# Mutating a minibinder against a glutaredoxin domain-containing protein

The target is a glutaredoxin domain-containing protein from leotiomyceta.

Target sequence: MFILRRLFQTAALPEAMAAAKTKAQQIIDENGVAVFSKSYCPYCNATKRLLDSVGAKYYVLELDQVSDGSEIQSALEEMTGQRTVPNVFINRKHIGGNSDVQARKDDLKDLLAEAGAI

Starting minibinder: QSYAEKEAAALSREELEEFAAYYERQLEKRRKKLGLSEGEFEEFIKSNGKADEYEAKYQYRALREELESQ

Structure prediction before any mutation:
Amino acid sequence: MFILRRLFQTAALPEAMAAAKTKAQQIIDENGVAVFSKSYCPYCNATKRLLDSVGAKYYVLELDQVSDGSEIQSALEEMTGQRTVPNVFINRKHIGGNSDVQARKDDLKDLLAEAGAI
Amino acid sequence: QSYAEKEAAALSREELEEFAAYYERQLEKRRKKLGLSEGEFEEFIKSNGKADEYEAKYQYRALREELESQ
């Protein structure tokens, strides 16, 4: 790929990253609980089981099942420092992975109520 | 400590065994679906560092290491 053409249209890669960031942020903003997930991941399933056990309403994006999943995963890494799944947000705050959600088990219902998710 | 190591370290022994067995089965299923030998699959994973199979193998390794440390 010619570098000059790339520079004038470098927006293709930075636009793709910017679009992925916008989409990730929109999902985070529009949902009391957002779980960025992969369908085969047992850590993701453990997080979902905990959320289900307390009756939480949550949005799941399965990154392995959408065409822009890789870009969204990279955007989440840039935004939070976390590349792994599950990548969990409650009330627009980055909670972390399964270990972080499980560590919050004792105050999880309060967090979810504040987020309007129970 | 990597994120995979952090996540494995937080699991109970029962969860470690369950998750390790799960990843082992998923990696084997994927290897067979691709029609690769074990050696070819290791090379496939090594050359595809952002592939889901690479992430799964990395998570599996962290689970095995945690089990062995107990």
């Amino acid at each position: 790929m010619f570098i000059l053409r790339r520079l004038f249209q470098t927006a293709a890669l930075p636009e793709a990253m910017a679009a992925a960031k916008t989409k990730a942020q929109q999902i985070i903003d529009e949902n009391g609980v957002a779980v960025f997930s992969k369908s085969y991941c047992p850590y993701c399933n453990a997080t979902k089981r905990l959320l289900d056990s307390v009756g939480a309403k949550y949005y799941v994006l399965e990154l392995d099942q959408v065409s822009d999943g890789s870009e969204i995963q990279s955007a989440l890494e840039e935004m939070t420092g976390q590349r792994t799944v599950p990548n969990v947000f409650i009330n627009r705050k980055h909670i972390g992975g399964n270990s972080d959600v499980q560590a919050r088990k004792d105050d999880l219902k309060d967090l979810l109520a504040e987020a309007g998710a129970i | 400590q990597s994120y995979a190591e952090k996540e494995a370290a937080a699991l109970s022994r029962e969860e470690l065994e369950e998750f390790a067995a799960y990843y082992e089965r998923q990696l084997e299923k994927r290897r067979k679906k691709l029609g690769l030998s074990e050696g070819e699959f290791e090379e496939f994973i090594k050359s595809n560092g952002k592939a889901d199979e690479y992430e799964a193998k990395y998570q599996y390794r962290a689970l095995r290491e945690e089990l062995e440390s107990q």

All structures and binding changes described here are a computational model's predictions, not experimental observations.

## 1. Q26I

The binder mutation Q26I is predicted to be beneficial. Q26, in helix 2, has no lasting contact with the target, whereas isoleucine rests against target Y40, probably because a nonpolar side chain suits that aromatic ring. Binder E7 also gains contact with target N98. This mutant becomes the working design.

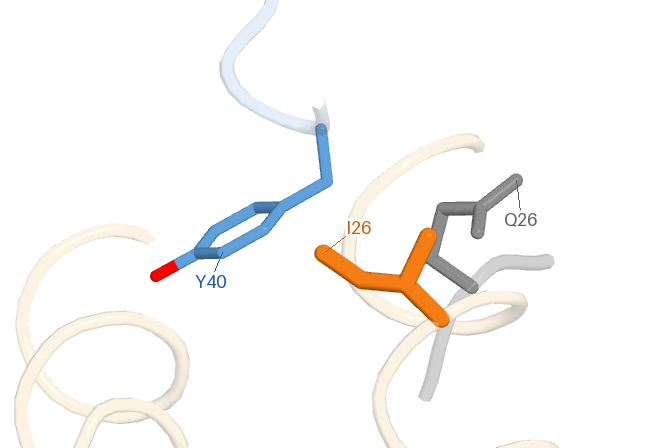
Q26I beside target Y40, with the old side chain gray, the new one orange and target residues blue. Each close-up shows one of several predicted models, with close polar atoms joined by dashes; the discussion ignores those that don't recur across predictions.

## 2. I26F and S47R

Combining I26F with S47R is predicted to be beneficial. Phenylalanine keeps the contact with target Y40, while position 47, in helix 3, engages the target neither before nor after. A broader aromatic surface against Y40 is a plausible explanation, although neither mutation is tested alone. Both are carried forward.

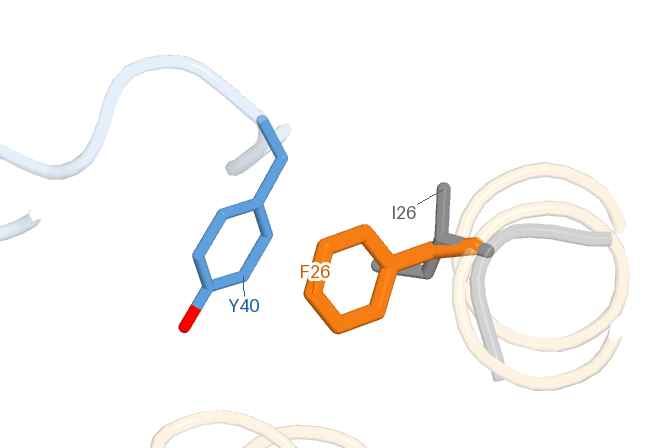
I26F next to target Y40.

## 3. A4S and E17I

A4S with E17I is predicted to be strongly deleterious. The model can no longer place the binder reliably. Neither A4 in helix 1 nor E17 in helix 2 has a stable target partner in the working design, so contacts do not explain the result.

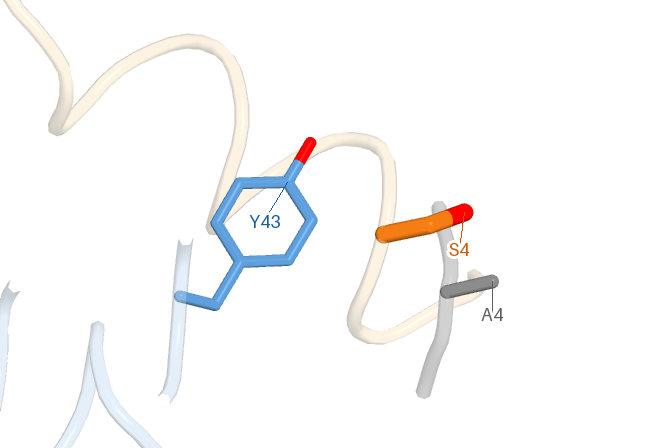
A4S near target Y43.

## 4. K6N and Q59N

The pair K6N and Q59N is predicted to be highly deleterious, leaving no dependable binding arrangement. In the working design, K6 in helix 1 forms a salt bridge with target D100, and Q59 in helix 4 grazes target Y43 and T84. Uncharged asparagine cannot keep that bridge, though either mutation could contribute.

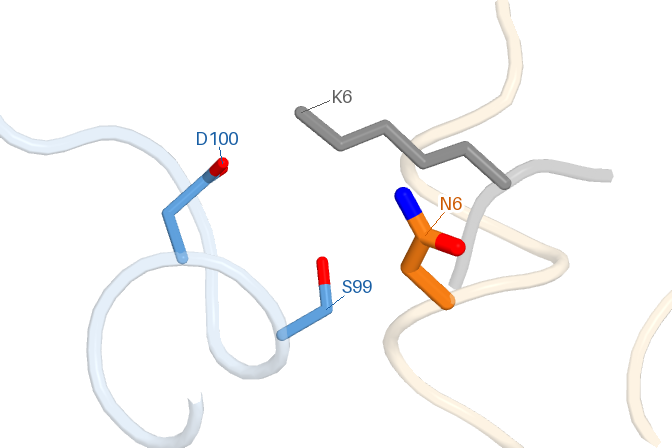
K6N with target S99 and D100.

## 5. F26V and K50W

Together, F26V and K50W are predicted to be severely deleterious, and the binder's placement becomes uncertain. Valine offers target Y40 much less surface than phenylalanine does. K50, in a binder loop, lies against target R83 despite their shared positive charge, and bulky tryptophan may fit poorly there.

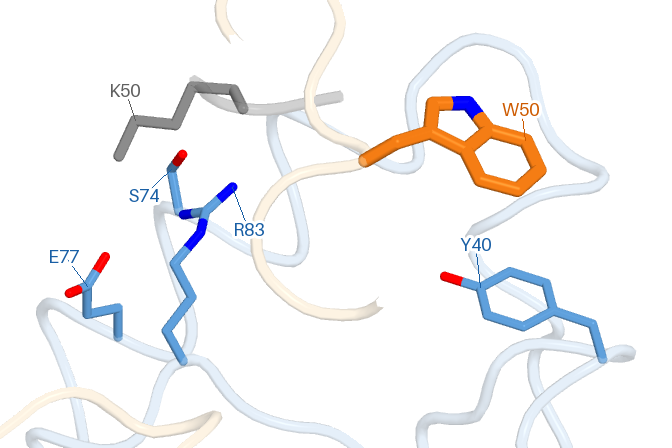
K50W, overlaid on the working design's pose, with target Y40, S74, E77 and R83.

## 6. F19R

On its own, F19R is predicted to be strongly deleterious. Arginine still touches target P42 and Y43 from helix 2, but the binder shifts: its E7 loses contact with target G97, and its D52 moves away from target D64. The proline and tyrosine rings probably favor a flat, nonpolar partner over a flexible, charged one.

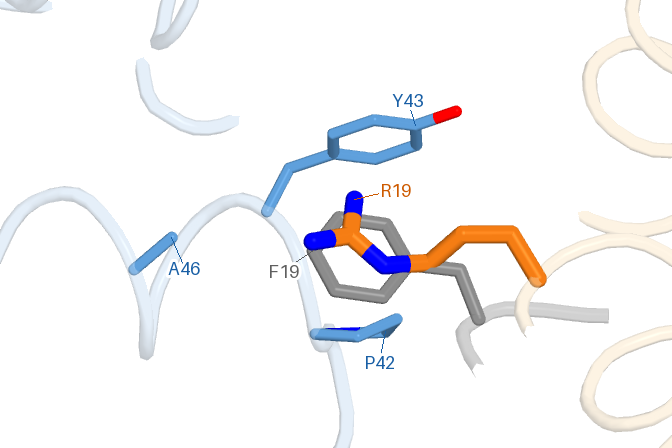
F19R with target P42, Y43 and A46.

## 7. F26Q

Restoring the original residue with F26Q is predicted to be highly deleterious. The contact with target Y40 disappears. Because binder R47 stays in place, this mutant isolates the value of phenylalanine over glutamine and supports the idea that covering Y40 matters.

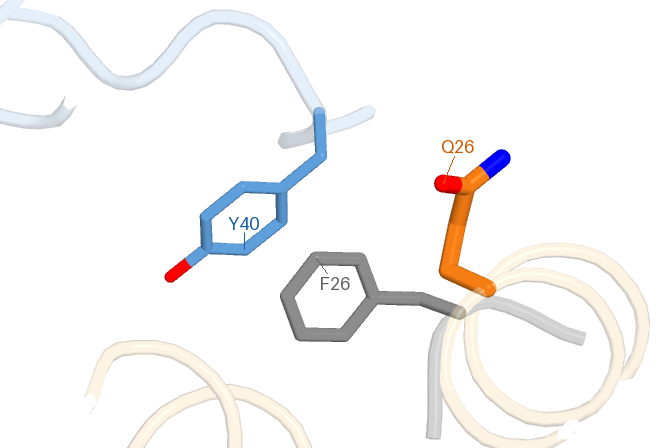
F26Q beside target Y40.

## 8. K50L

K50L is predicted to be severely deleterious, and no convincing complex emerges. Removing a positive charge beside target R83 might seem helpful, but lysine also lies against that arginine. Branched leucine may fit the spot or the binder loop less well; the contacts alone do not settle why.

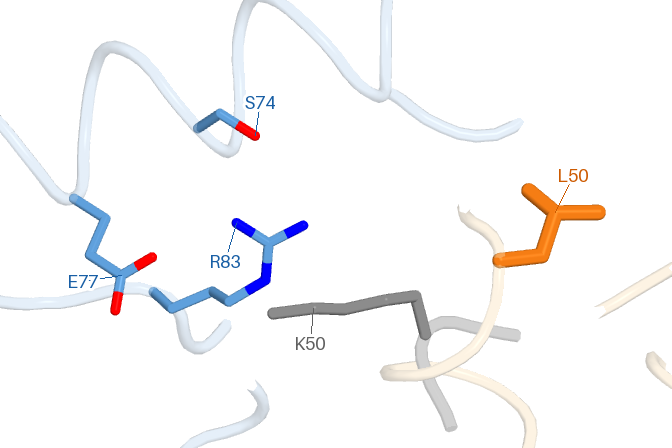
K50L near target S74, E77 and R83.

## 9. A4Y, N48D, Q59L and E66V

A mutant carrying A4Y, N48D, Q59L and E66V is predicted to be strongly deleterious. Its position on the target is unresolved. Of the original residues, only Q59 reaches the target, brushing Y43 and T84, so the contacts give little basis for assigning blame.

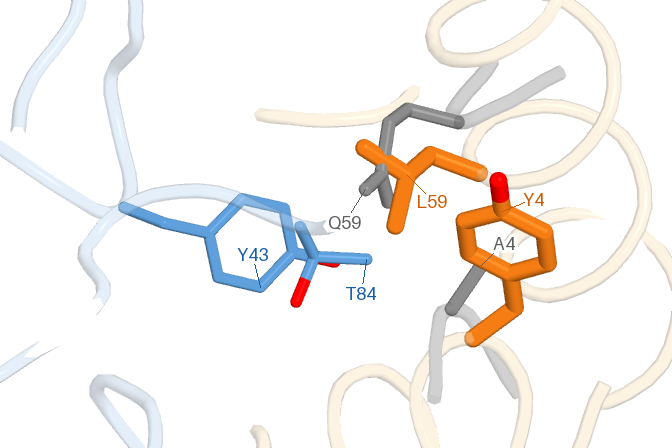
Q59L and A4Y with target Y43 and T84.

## 10. F19V and L63Y

Pairing F19V with L63Y is predicted to be highly deleterious, with no reliable docking. Valine is probably too small to replace the F19 ring against target P42 and Y43. L63, in helix 4, only skims Y43, and a larger tyrosine might crowd it.

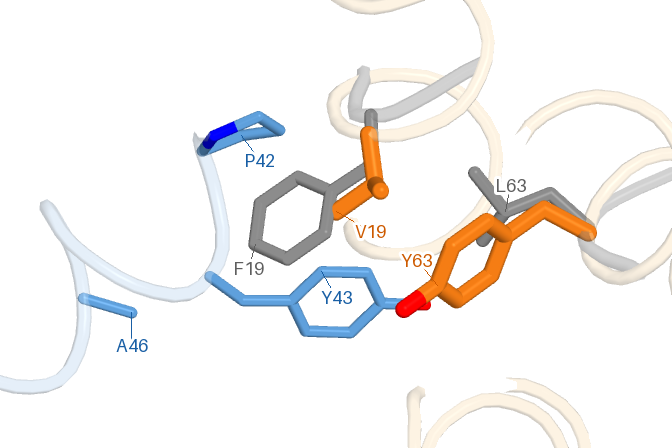
F19V and L63Y, overlaid on the working design's pose, with target P42, Y43 and A46.

## 11. F19P and Y58E

F19P plus Y58E is predicted to be severely deleterious, and the binding mode is left undefined. Proline removes the aromatic partner of target P42 and Y43 and, lacking a backbone amide hydrogen, may distort helix 2. Binder Y58 has no persistent target contact, but replacing it could affect the fold.

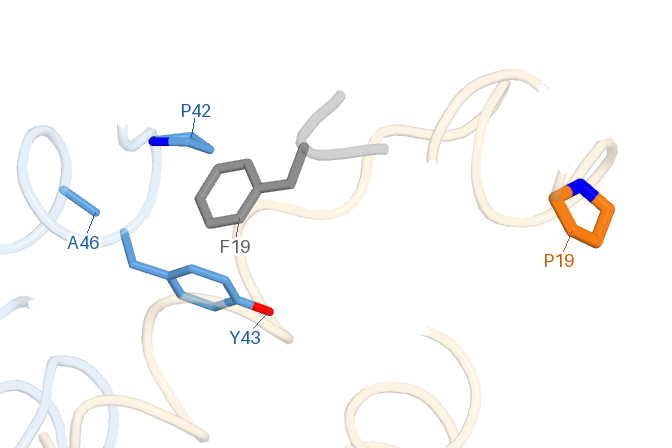
F19P, superposed on the working design's pose, with target P42, Y43 and A46.

## 12. F26N

The single mutation F26N is predicted to be strongly deleterious. The model finds no trustworthy placement. Asparagine is polar like glutamine and shorter still, so it presumably cannot replace the ring against target Y40.

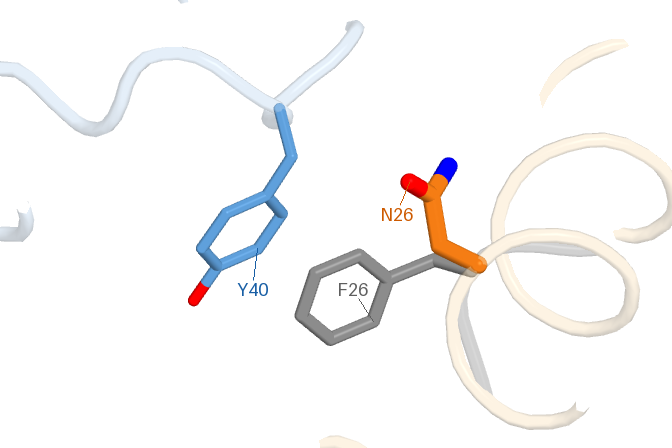
F26N, overlaid on the working design's pose, beside target Y40.

## 13. Y22H and Y23E

Introducing Y22H and Y23E is predicted to be highly deleterious, leaving the complex poorly defined. In the working design's helix 2, Y22 contacts target P42, while Y23 spans target Y40, P42 and Y43. A carboxylate seems ill suited to that cluster of rings, although histidine may share responsibility.

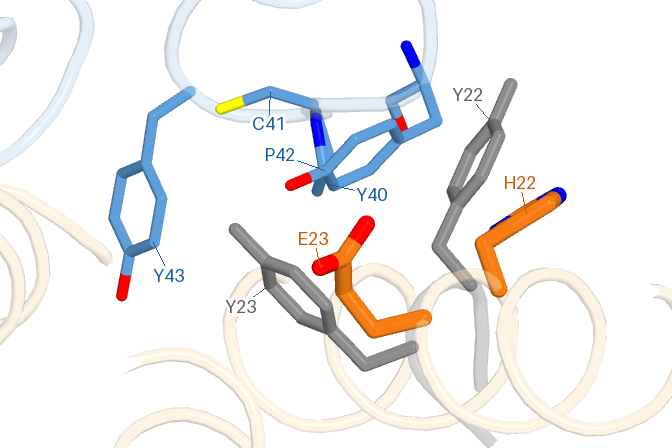
Y23E and Y22H, superposed on the working design's pose, with target Y40, C41, P42 and Y43.

## 14. Y3Q, E7D, F26Y and K50A

The combination of Y3Q, E7D, F26Y and K50A is predicted to be neutral. In helix 1, Q3 preserves the contacts with target Q82 and T84 and adds a hydrogen bond to D100. The shorter D7 still touches target Y43 and hydrogen-bonds to S99, but loses packing against G97, N98 and S99. Binder A10 now meets S99.

Binder Y26 still covers target Y40, while A50 gives up both the contact and the charge repulsion with target R83. Lysine at 50 is therefore dispensable in this setting, although gains and losses may be cancelling. The working design stays unchanged.

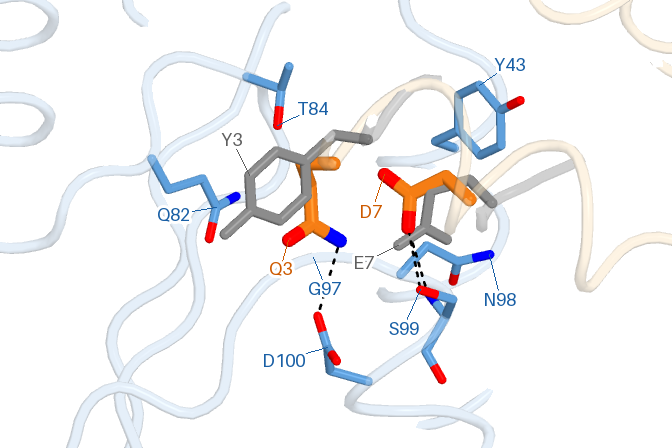
E7D and Y3Q among target Y43, Q82, T84 and G97 through D100.

## 15. Y23I

Y23I alone is predicted to be strongly deleterious. Isoleucine retains target P42 but loses Y40 and Y43, suggesting that tyrosine's breadth matters. Binder E7 gains a hydrogen bond to the backbone of target N98, and binder Q59 settles against Y43, but these evidently do not compensate.

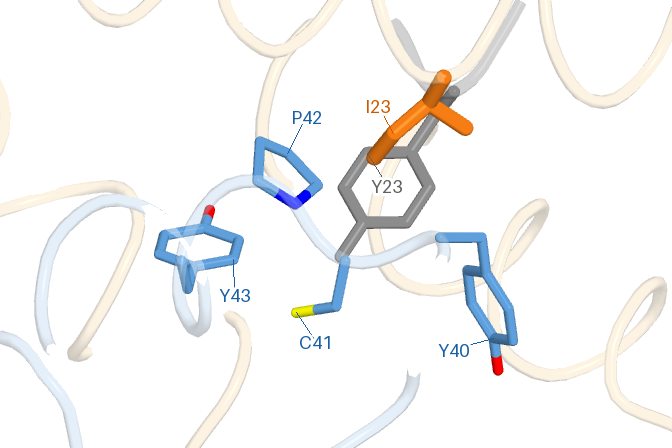
Y23I with target Y40, C41, P42 and Y43.

## 16. Y22E, Y23Q, F26I and Q59H

Taken together, Y22E, Y23Q, F26I and Q59H are predicted to be severely deleterious. No credible bound arrangement remains. Helix 2 loses aromatic rings facing target Y40, P42 and Y43 all at once, which probably strips away too much packing surface.

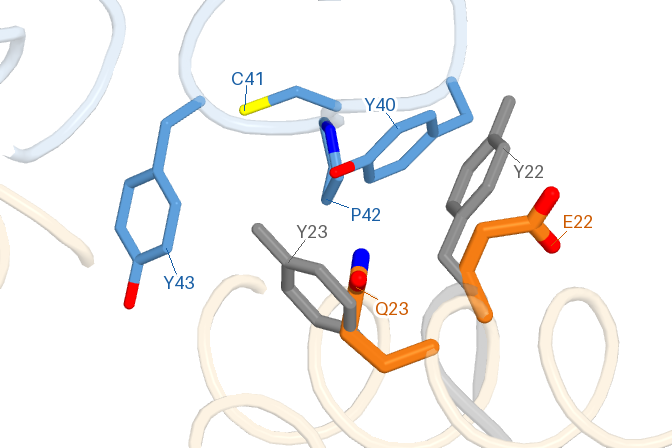
Y23Q and Y22E, overlaid on the working design's pose, with target Y40, C41, P42 and Y43.

## 17. A4S, Y22E, G49P and Q59H

The set A4S, Y22E, G49P and Q59H is predicted to be beneficial. H59 sits against target Y43, which glutamine only grazes, and S4 now brushes the same ring. E22 keeps the contact with target P42. P49 makes no lasting target contact but might stiffen its loop. Elsewhere, binder E7 loses target G97, binder E55 loses a salt bridge to target R83, and binder D52 escapes the nearby negative charge of target D64.

Better coverage of Y43 may explain the gain, but no mutation is isolated. All four join the working design. Since Y22E and Q59H also occur in mutant 16, suspicion there shifts toward Y23Q and F26I. Likewise, E17I becomes the likelier problem in mutant 3.

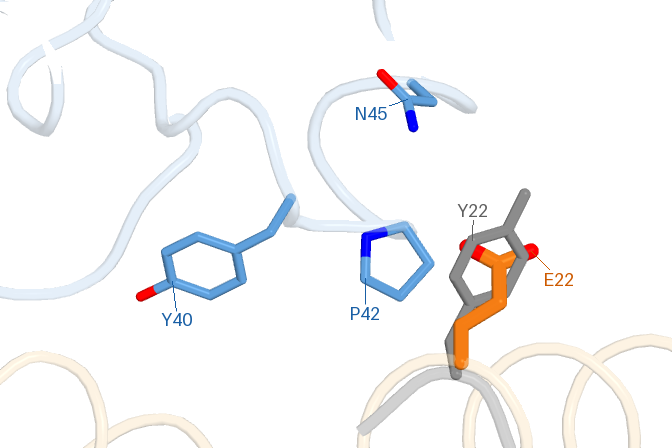
Y22E with target Y40, P42 and N45.

## 18. Y23F and D52E

Y23F with D52E is predicted to be highly deleterious, and the binder no longer docks convincingly. Y23F removes only a hydroxyl from the ring facing target Y40, P42 and Y43. D52E lengthens a helix 4 side chain that touches target Y40 and forms a salt bridge with target K38. One or both sites may demand precise geometry, and neither mutation is kept.

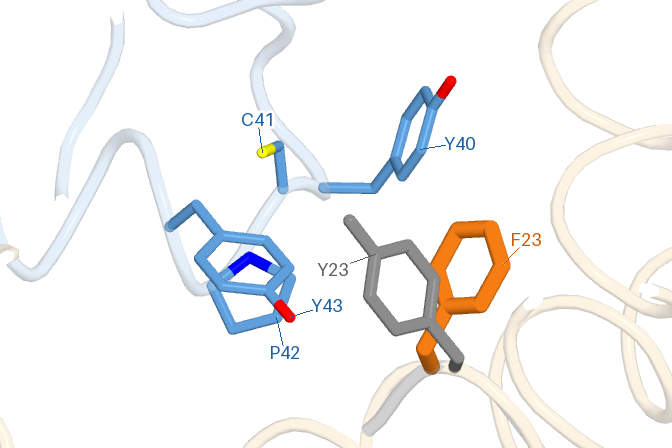
Y23F, superposed on the working design's pose, with target Y40, C41, P42 and Y43.

## The final design

Mutant 17 is the best overall. Relative to the start it carries A4S, Y22E, Q26F, S47R, G49P and Q59H, which together are predicted to be strongly beneficial.

Final sequence: QSYSEKEAAALSREELEEFAAEYERFLEKRRKKLGLSEGEFEEFIKRNPKADEYEAKYHYRALREELESQ

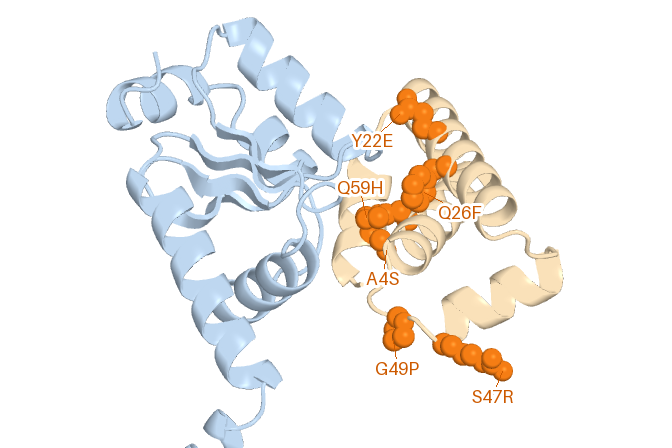
The final complex, with the target pale blue, the binder pale orange and side chains that differ from the start as orange spheres.

## What this target wants from a binder

The predictions favor aromatic coverage of target Y40, P42 and Y43, supplied by binder F19, Y23 and F26. Single mutations support each of these choices. Within combinations, position 26 also accepts tyrosine, position 22 accepts glutamate, and histidine at 59 adds contact with Y43.

Around this patch, the favored design pairs binder K6 with target D100, hydrogen-bonds binder E7 to target S99, and sets acidic binder D52 and E55 against target K38. Binder Y3 covers target Q82 and T84. None of these is tested alone, so their requirements are less certain.

The predictions argue against arginine at 19, isoleucine at 23, polar amides at 26 and leucine at 50. They also favor caution with seemingly safe changes, such as making Y23F and D52E together.